# Side-chain replacements in a nanobody against a Casjensviridae helix-turn-helix protein

The target's N-terminal methionine lay at the centre of the starting interface, within reach of all three CDR loops of the nanobody (VHH). The target was a helix-turn-helix DNA binding domain protein from unclassified Casjensviridae, possibly represented by one domain only. All structures and outcomes were computed predictions, with no experimental check.

Target sequence: MEYWVRHRVQNHSIRAIARSEGVQPSTIMRRIRHVERARIDPTFSTAVDAMILSTRQQMNLKHEATA

Starting nanobody: QVQLVESGGGLVQPGGSLRLSCAASGSFFSFLAHGWYRQAPGKQRELVAHIDSYGRTNYADSVKGRFTISRDNAKNTVYLQMNSLKPEDTAVYYCNEAFVGLTPGGRRLYVTYDSWGQGTQVTVSS

Predicted starting complex, target first:
């Protein structure tokens, strides 16, 4: 789940994530794809959307505090 | 509706061992992070052990080397093996299930969708 959040919510590139984790980009891509496949289930997708909203609100609060 | 049921607590002598179990009823167990927390009387709840959706573990310094978190995705169950128990380990132990995210600075986020069990008492007394 963490790699998907870093890529889709925090706009980090797959290569940057792989570099920071010390793994191949294909490992990051596979784990992201695993989450994307699971989101076909509406219950799971709704839960993920709620997490995305909460995560983006935390990022926005940090950004405004530094502005 | 996700429910978490802890079991395996009890009374044990110092140096003894216990294994806690936490059974989850949800459908997305393998995508979630799990943790064991504890709360002693008059103290705040503290993280004991955490396992993320990739199987990476993290422990409080006070339990490192003595406690092991694990899980069985086929059984939707999280375990805490507690060895070399000390009186200061006496607390109510809680299981948690949650999504985990990271801040831009790389720190872990524990966001909404938290599920907690009822707790199980662990008492270490001579």
């Amino acid at each position: 789940m963490e790699y998907w959040v870093r890529h889709r919510v925090q706009n980090h590139s797959i290569r940057a994530i792989a570099r920071s984790e010390g793994v191949q980009p294909s490992t990051i891509m596979r784990r992201i794809r695993h989450v994307e496949r699971a989101r076909i289930d509406p219950t799971f997708s709704t839960a993920v959307d709620a997490m995305i909203l909460s995560t983006r609100q935390q990022m926005n609060l940090k950004h405004e505090a530094t502005a | 509706q996700v429910q978490l049921v802890e079991s395996g607590g009890g009374l044990v002598q110092p140096g003894g061992s216990l294994r806690l179990s936490c059974a989850a009823s949800g459908s997305f167990f393998s995508f979630l992070a799990h943790g064991w927390y504890r709360q002693a009387p008059g103290k705040q709840r503290e993280l004991v052990a955490h396992i993320d959706s990739y199987g990476r573990t993290n422990y409080a310094d006070s339990v490192k080397g003595r406690f092991t978190i694990s899980r069985d995705n086929a059984k939707n169950t999280v375990y805490l093996q507690m060895n070399s128990l000390k009186p200061e380990d006496t607390a109510v132990y809680y299981c948690n299930e949650a999504f985990v995210g990271l801040t831009p600075g790389g720190r872990r986020l524990y966001v909404t969708y938290d599920s907690w069990g009822q707790g199980t008492q662990v008492t270490v007394s001579s």

Numbering was sequential along each chain and followed no antibody scheme. All replacements were in the nanobody, and each mutant was made from and compared with the baseline, the best design up to that point.

## 1. F28W, L102K, L109H

F28W in CDR1, with L102K and L109H in CDR3, gave a poorer predicted binder. F28 had rested against target T43 and F44, and L109 had grazed target T55 and Q58. L102 had lain along target R6, where a lysine could be repelled. The mutant could not be placed reliably, so the cause remained open.

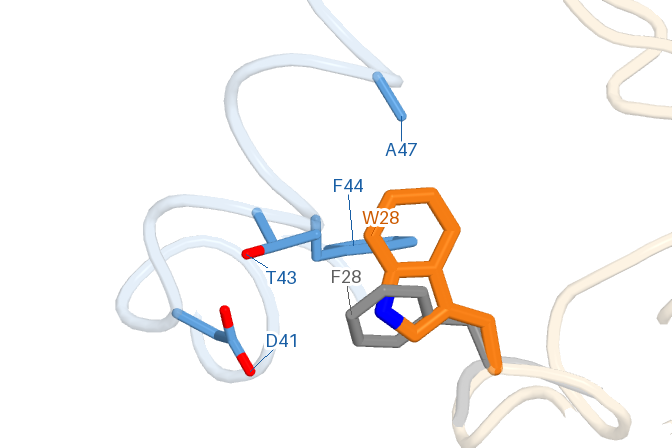
F28W superposed on the baseline pose near target T43 and F44, with the old side chain gray, the new one orange and target residues blue. Each close-up shows one of several predicted models, with close polar atoms joined by dashes; the text counts only contacts that most of the models share.

## 2. D52Y

D52Y in CDR2 was a poorer predicted binder and had no dependable pose. D52 had sat close to target E2, another acid. Tyrosine removed that like-charge pairing, but may have been too bulky.

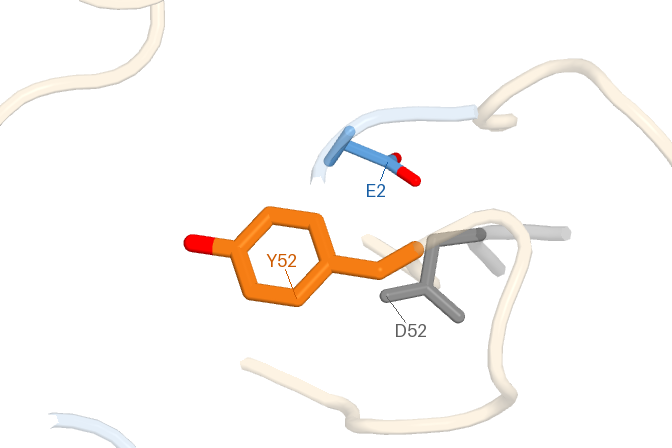
D52Y beside target E2.

## 3. Y54K

A poorer predicted binder resulted from Y54K in CDR2. Y54 had hydrogen-bonded to the backbone of target M1, E2 and Y3 and leaned on target E2, Y3 and R31. The new pose was uncertain, but a flexible lysine probably could not reproduce this fit.

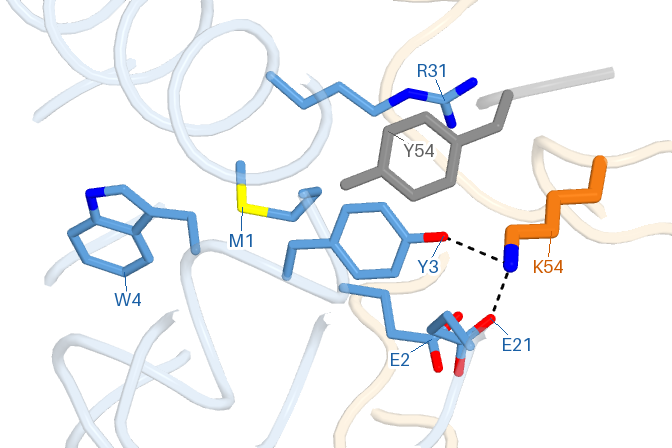
Y54K near target M1, E2, Y3 and R31.

## 4. F99Q, G101S

Together, F99Q and G101S in CDR3 made a poorer predicted binder. F99 had covered target M1, A47, V48 and M51, whereas G101 had no stable contact. Polar glutamine plausibly suited that greasy patch badly, although no reliable pose emerged to support this.

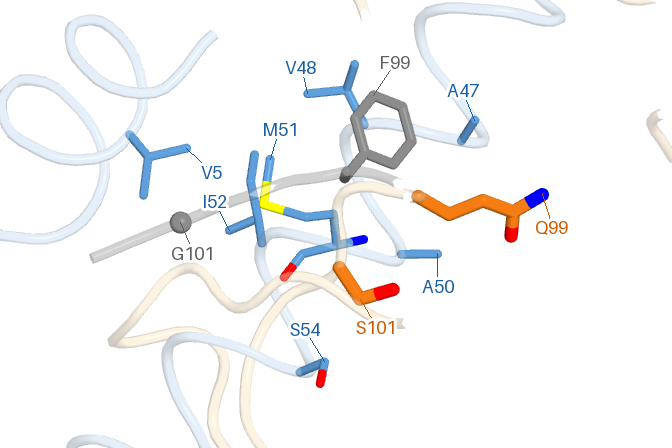
F99Q and G101S overlaid on the baseline pose near target A47, V48 and M51.

## 5. F31V, Y54F, F99L

The mutant carrying F31V, Y54F and F99L was a poorer predicted binder, with an unresolved pose. F31 in CDR1 had nestled among target M1, H34, V35, A38 and F44. Valine offered less surface there, but position 99 also shrank and position 54 lost its hydroxyl, so no single cause stood out.

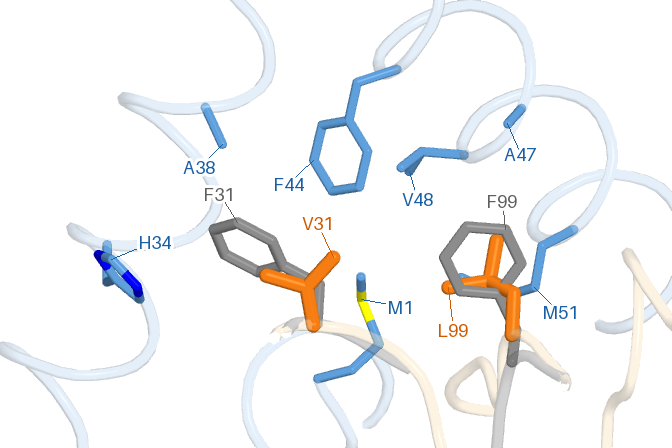
F99L and F31V overlaid on the baseline pose near target M1, H34, F44 and M51.

## 6. F28Y, F31L, Y54W

Combining F28Y, F31L and Y54W produced a poorer predicted binder that could not be positioned with confidence. Both CDR1 rings had touched target F44, and Y54 had adjoined target Y3. The new side chains remained largely hydrophobic, suggesting that shape also mattered.

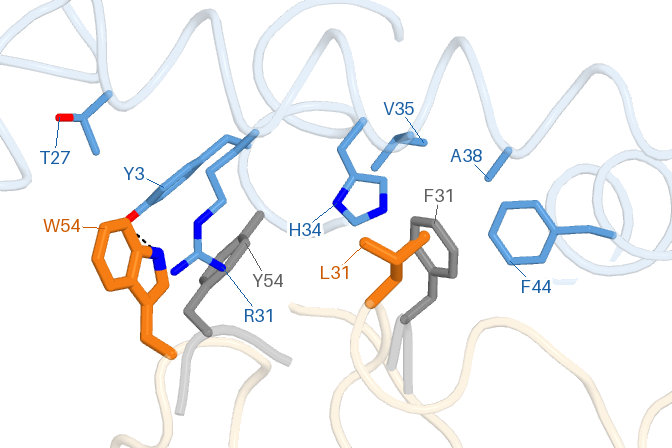
F31L and Y54W near target Y3, R31, H34 and F44.

## 7. S53A, Y54F, R56N

With S53A, Y54F and R56N in CDR2, the nanobody was a poorer predicted binder. S53 and Y54 had hydrogen-bonded to the target's N-terminal backbone, and R56 had formed a salt bridge with target E21. Losing the hydroxyls and the charge may have loosened the loop, but the pose was too uncertain to tell.

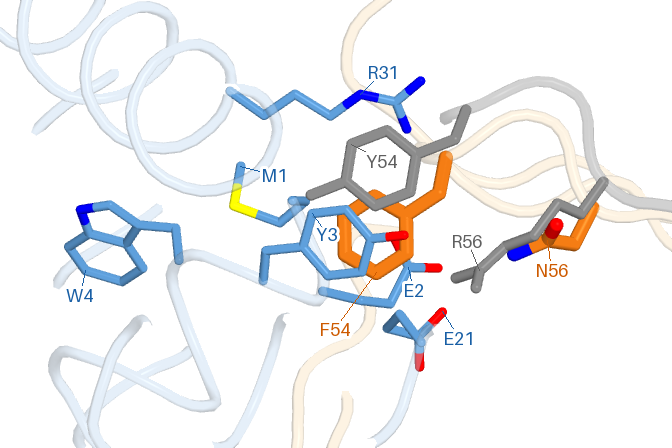
Y54F and R56N superposed on the baseline pose near target E2, Y3 and E21.

## 8. F31M, D52W

F31M with D52W yielded a poorer predicted binder, without a trustworthy pose. Methionine replaced the ring beside target H34 and F44, and tryptophan added bulk where aspartate had faced target E2. Either could have disturbed the fit.

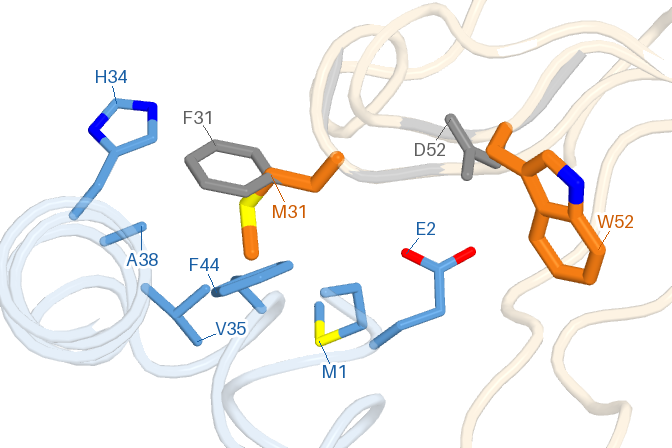
F31M and D52W near target E2, H34 and F44.

## 9. F28D, F31G, Y54L

F28D, F31G and Y54L made a far poorer predicted binder. The rings that had met target F44 and Y3 were all removed, and position 54 lost its hydroxyl. No pose was established, but the combined loss of aromatic surface was a likely cause.

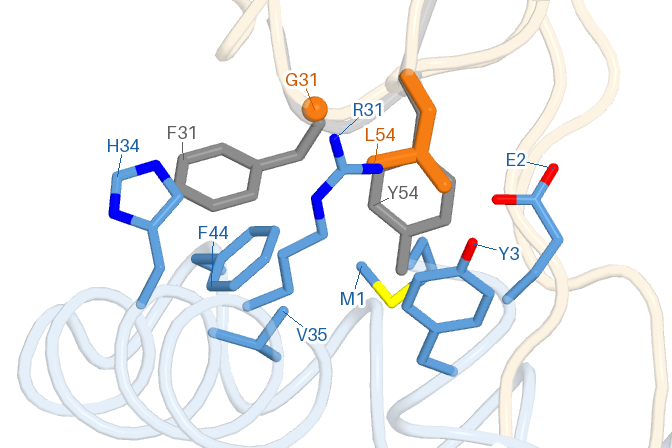
F31G and Y54L overlaid on the baseline pose near target Y3, H34 and F44.

## 10. L32F, F99L, D114N

L32F, F99L and D114N gave a better predicted binder, which became the baseline. L32 in CDR1 had made no lasting contact, whereas F32 reached target F44 and M51. L99 retained target M1 and M51, exchanging target A47 and V48 for V5. Position 114 had no stable contact before or after. The new ring may have extended the hydrophobic interface, although its effect was not isolated.

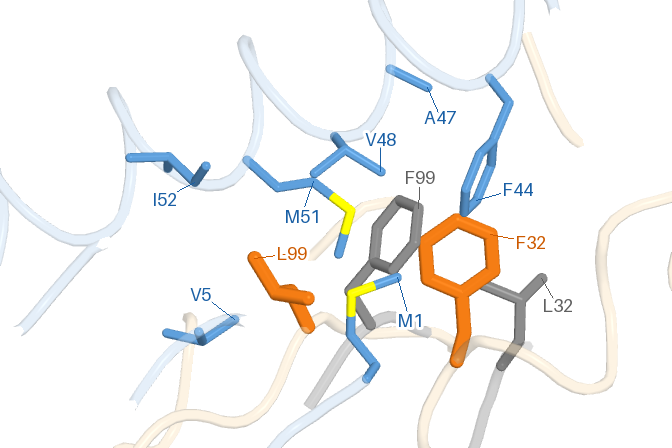
F99L and L32F near target V5, F44 and M51.

## 11. A98G, T112G

A better predicted binder came from A98G and T112G in CDR3, and both were carried forward. Position 98 still only brushed target M51, while 112 gained marginal contact with target T55 and Q58. Elsewhere, F32 gained target M1 as L99 lost it. The glycines may have let the loop settle differently, since their own contacts explained little.

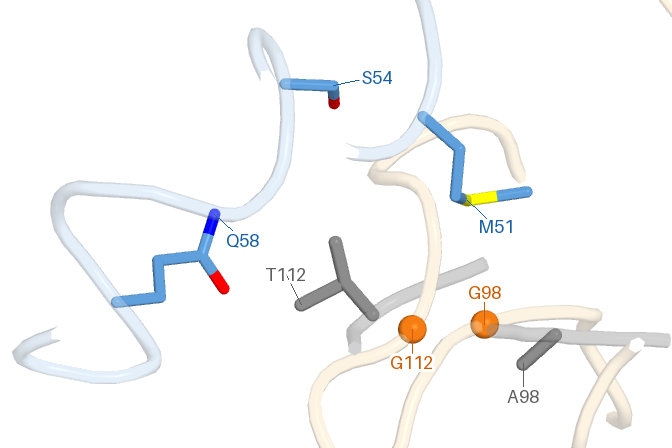
T112G and A98G near target M51, S54 and Q58.

## 12. F28S, E97T, Y113L

F28S, E97T and Y113L produced a far poorer predicted binder with an altered pose. S28 kept target F44 but lost T43, and position 97 lost its faint contact with target M51. Y113 in CDR3 had lain against target M51 and S54, whereas L113 met target A47. The lost rings may have helped hold the earlier orientation.

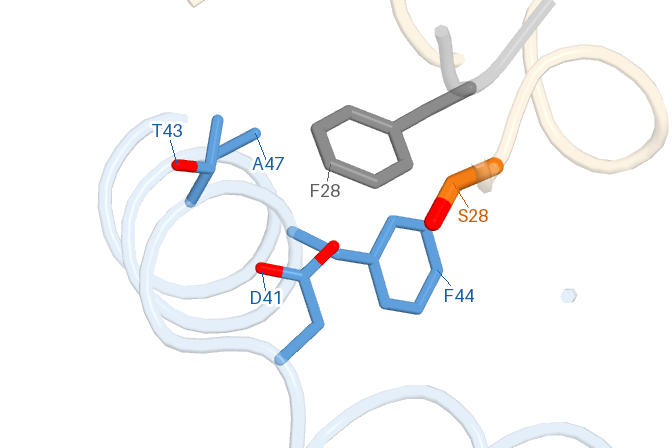
F28S near target T43 and F44.

## 13. G98D

On its own, G98D was a poorer predicted binder. Like glycine, the aspartate only skimmed target M51, but F31 lost its contact with target M1. A larger, charged residue may have disturbed the loop beside this nonpolar surface.

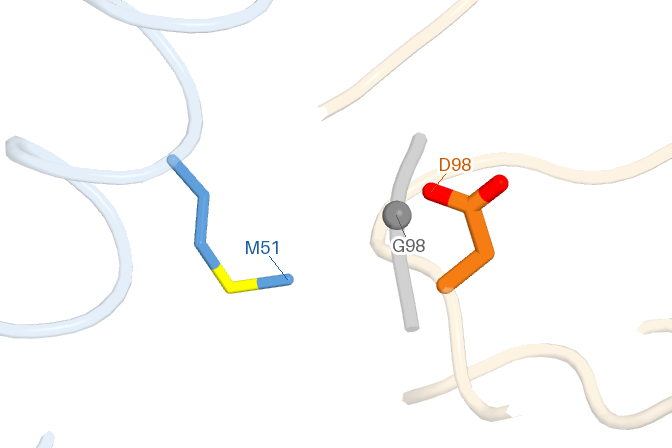
G98D beside target M51.

## 14. L99F, G112T, N114D

Restoring the starting residues through L99F, G112T and N114D gave a comparable predicted binder, and the baseline was retained. F99 kept the leucine's contacts with target V5, M51 and I52 and added target T55 and M59. T112 formed a backbone hydrogen bond to target Q58, while position 114 lost slight contact with target S54. The extra contacts brought no net benefit, suggesting some tolerance at these positions.

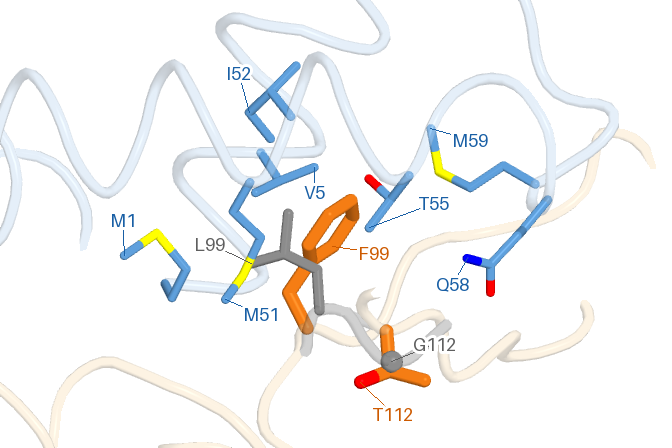
L99F and G112T near target M51, I52, Q58 and M59.

## 15. G101T

G101T was a better predicted binder and became the baseline. Glycine had grazed target Q10 and M59, and threonine added light contact with target V5 and T55. Neighbouring L102 shifted from target H12 to R6. The small branched side chain may have filled space or steadied CDR3.

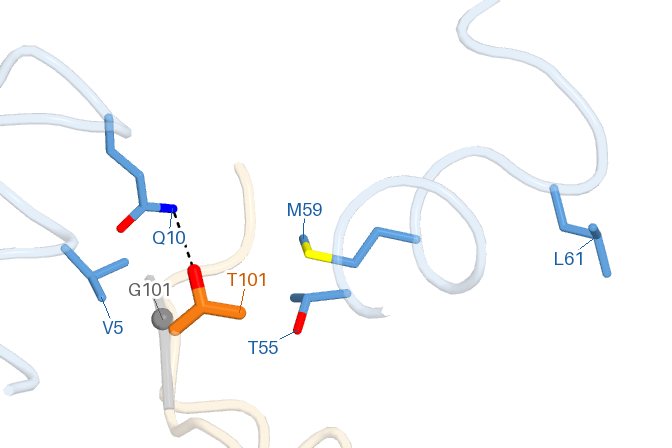
G101T among target V5, Q10, T55 and M59.

## 16. V100K

A far poorer predicted binder followed from V100K in CDR3. Valine had sat snugly against target E2, but lysine made only glancing contact despite its complementary charge. F32 also lost target M1, F44 and V48, suggesting that the long side chain upset the wider interface.

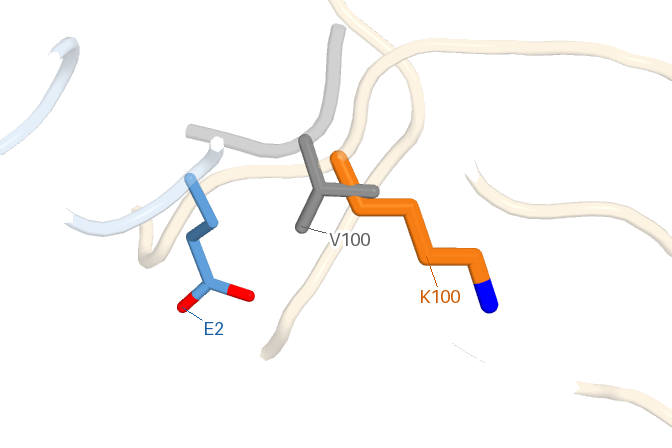
V100K beside target E2.

## 17. F32L, D52E, Y54N

The F32L, D52E and Y54N mutant was a poorer predicted binder. L32 kept target M51 but lost target M1, F44 and V48, and E52 still opposed the charge of target E2 with a like one. N54 touched and hydrogen-bonded to target Y3, but lacked the tyrosine's contacts with target M1, E2 and R31. Reduced coverage at 32 and 54 probably contributed.

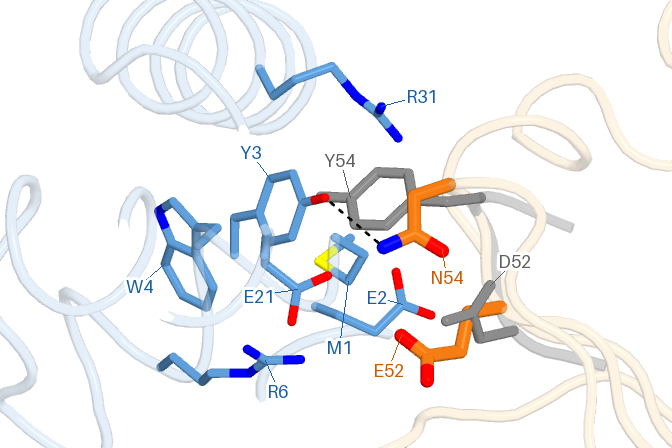
Y54N and D52E near target E2, Y3 and R31.

## 18. F32W, G105S, V111T

F32W, G105S and V111T made a better predicted binder, and all were kept. W32 preserved the contacts with target M1, F44, V48 and M51 and added target A47. Position 105 still had no stable contact, and T111, like valine, lay against target T55 and Q58. The larger ring was a plausible but unisolated source of the gain.

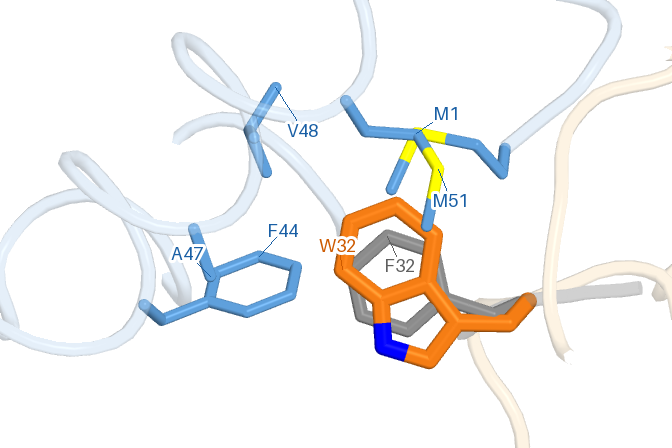
F32W among target M1, F44, A47, V48 and M51.

## Final design and target preferences

Mutant 18 was the best design overall, a far better predicted binder than the start, with a confidently modelled interface. It carried L32W, A98G, F99L, G101T, G105S, V111T, T112G and D114N.

Final nanobody: QVQLVESGGGLVQPGGSLRLSCAASGSFFSFWAHGWYRQAPGKQRELVAHIDSYGRTNYADSVKGRFTISRDNAKNTVYLQMNSLKPEDTAVYYCNEGLVTLTPSGRRLYTGYNSWGQGTQVTVSS

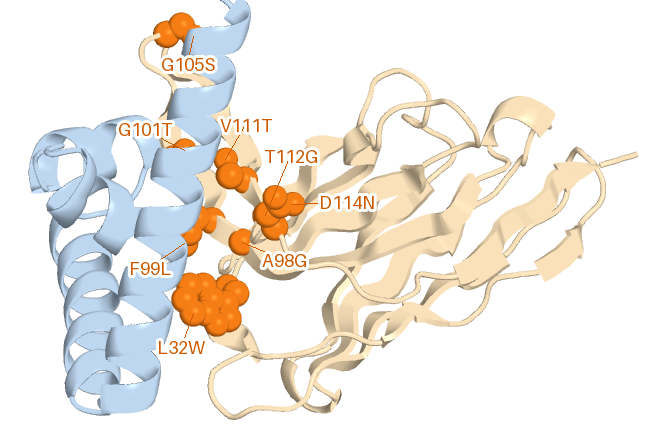
The final complex, with the target pale blue, the nanobody pale orange and side chains differing from the start as orange spheres.

The predictions favored aromatic coverage of the target's hydrophobic face around M1, F44, V48 and M51, supplied by nanobody F28, F31 and W32, with Y113 alongside. Position 99 accepted leucine or phenylalanine. Much of this evidence came from combined replacements.

At the target's N-terminus, they favored nanobody Y54 for its ring and hydrogen bonding, flanked by S53 and by R56, which paired with target E21. In CDR3, single replacements supported glycine at 98, compact valine at 100 and threonine at 101.

The predictions argued against stripping out the interface rings, adding charge at 98, or enlarging D52. Charge matching alone was a poor guide near target E2, where both removing the nanobody's acid with D52Y and adding a base with V100K gave poorer predicted binders.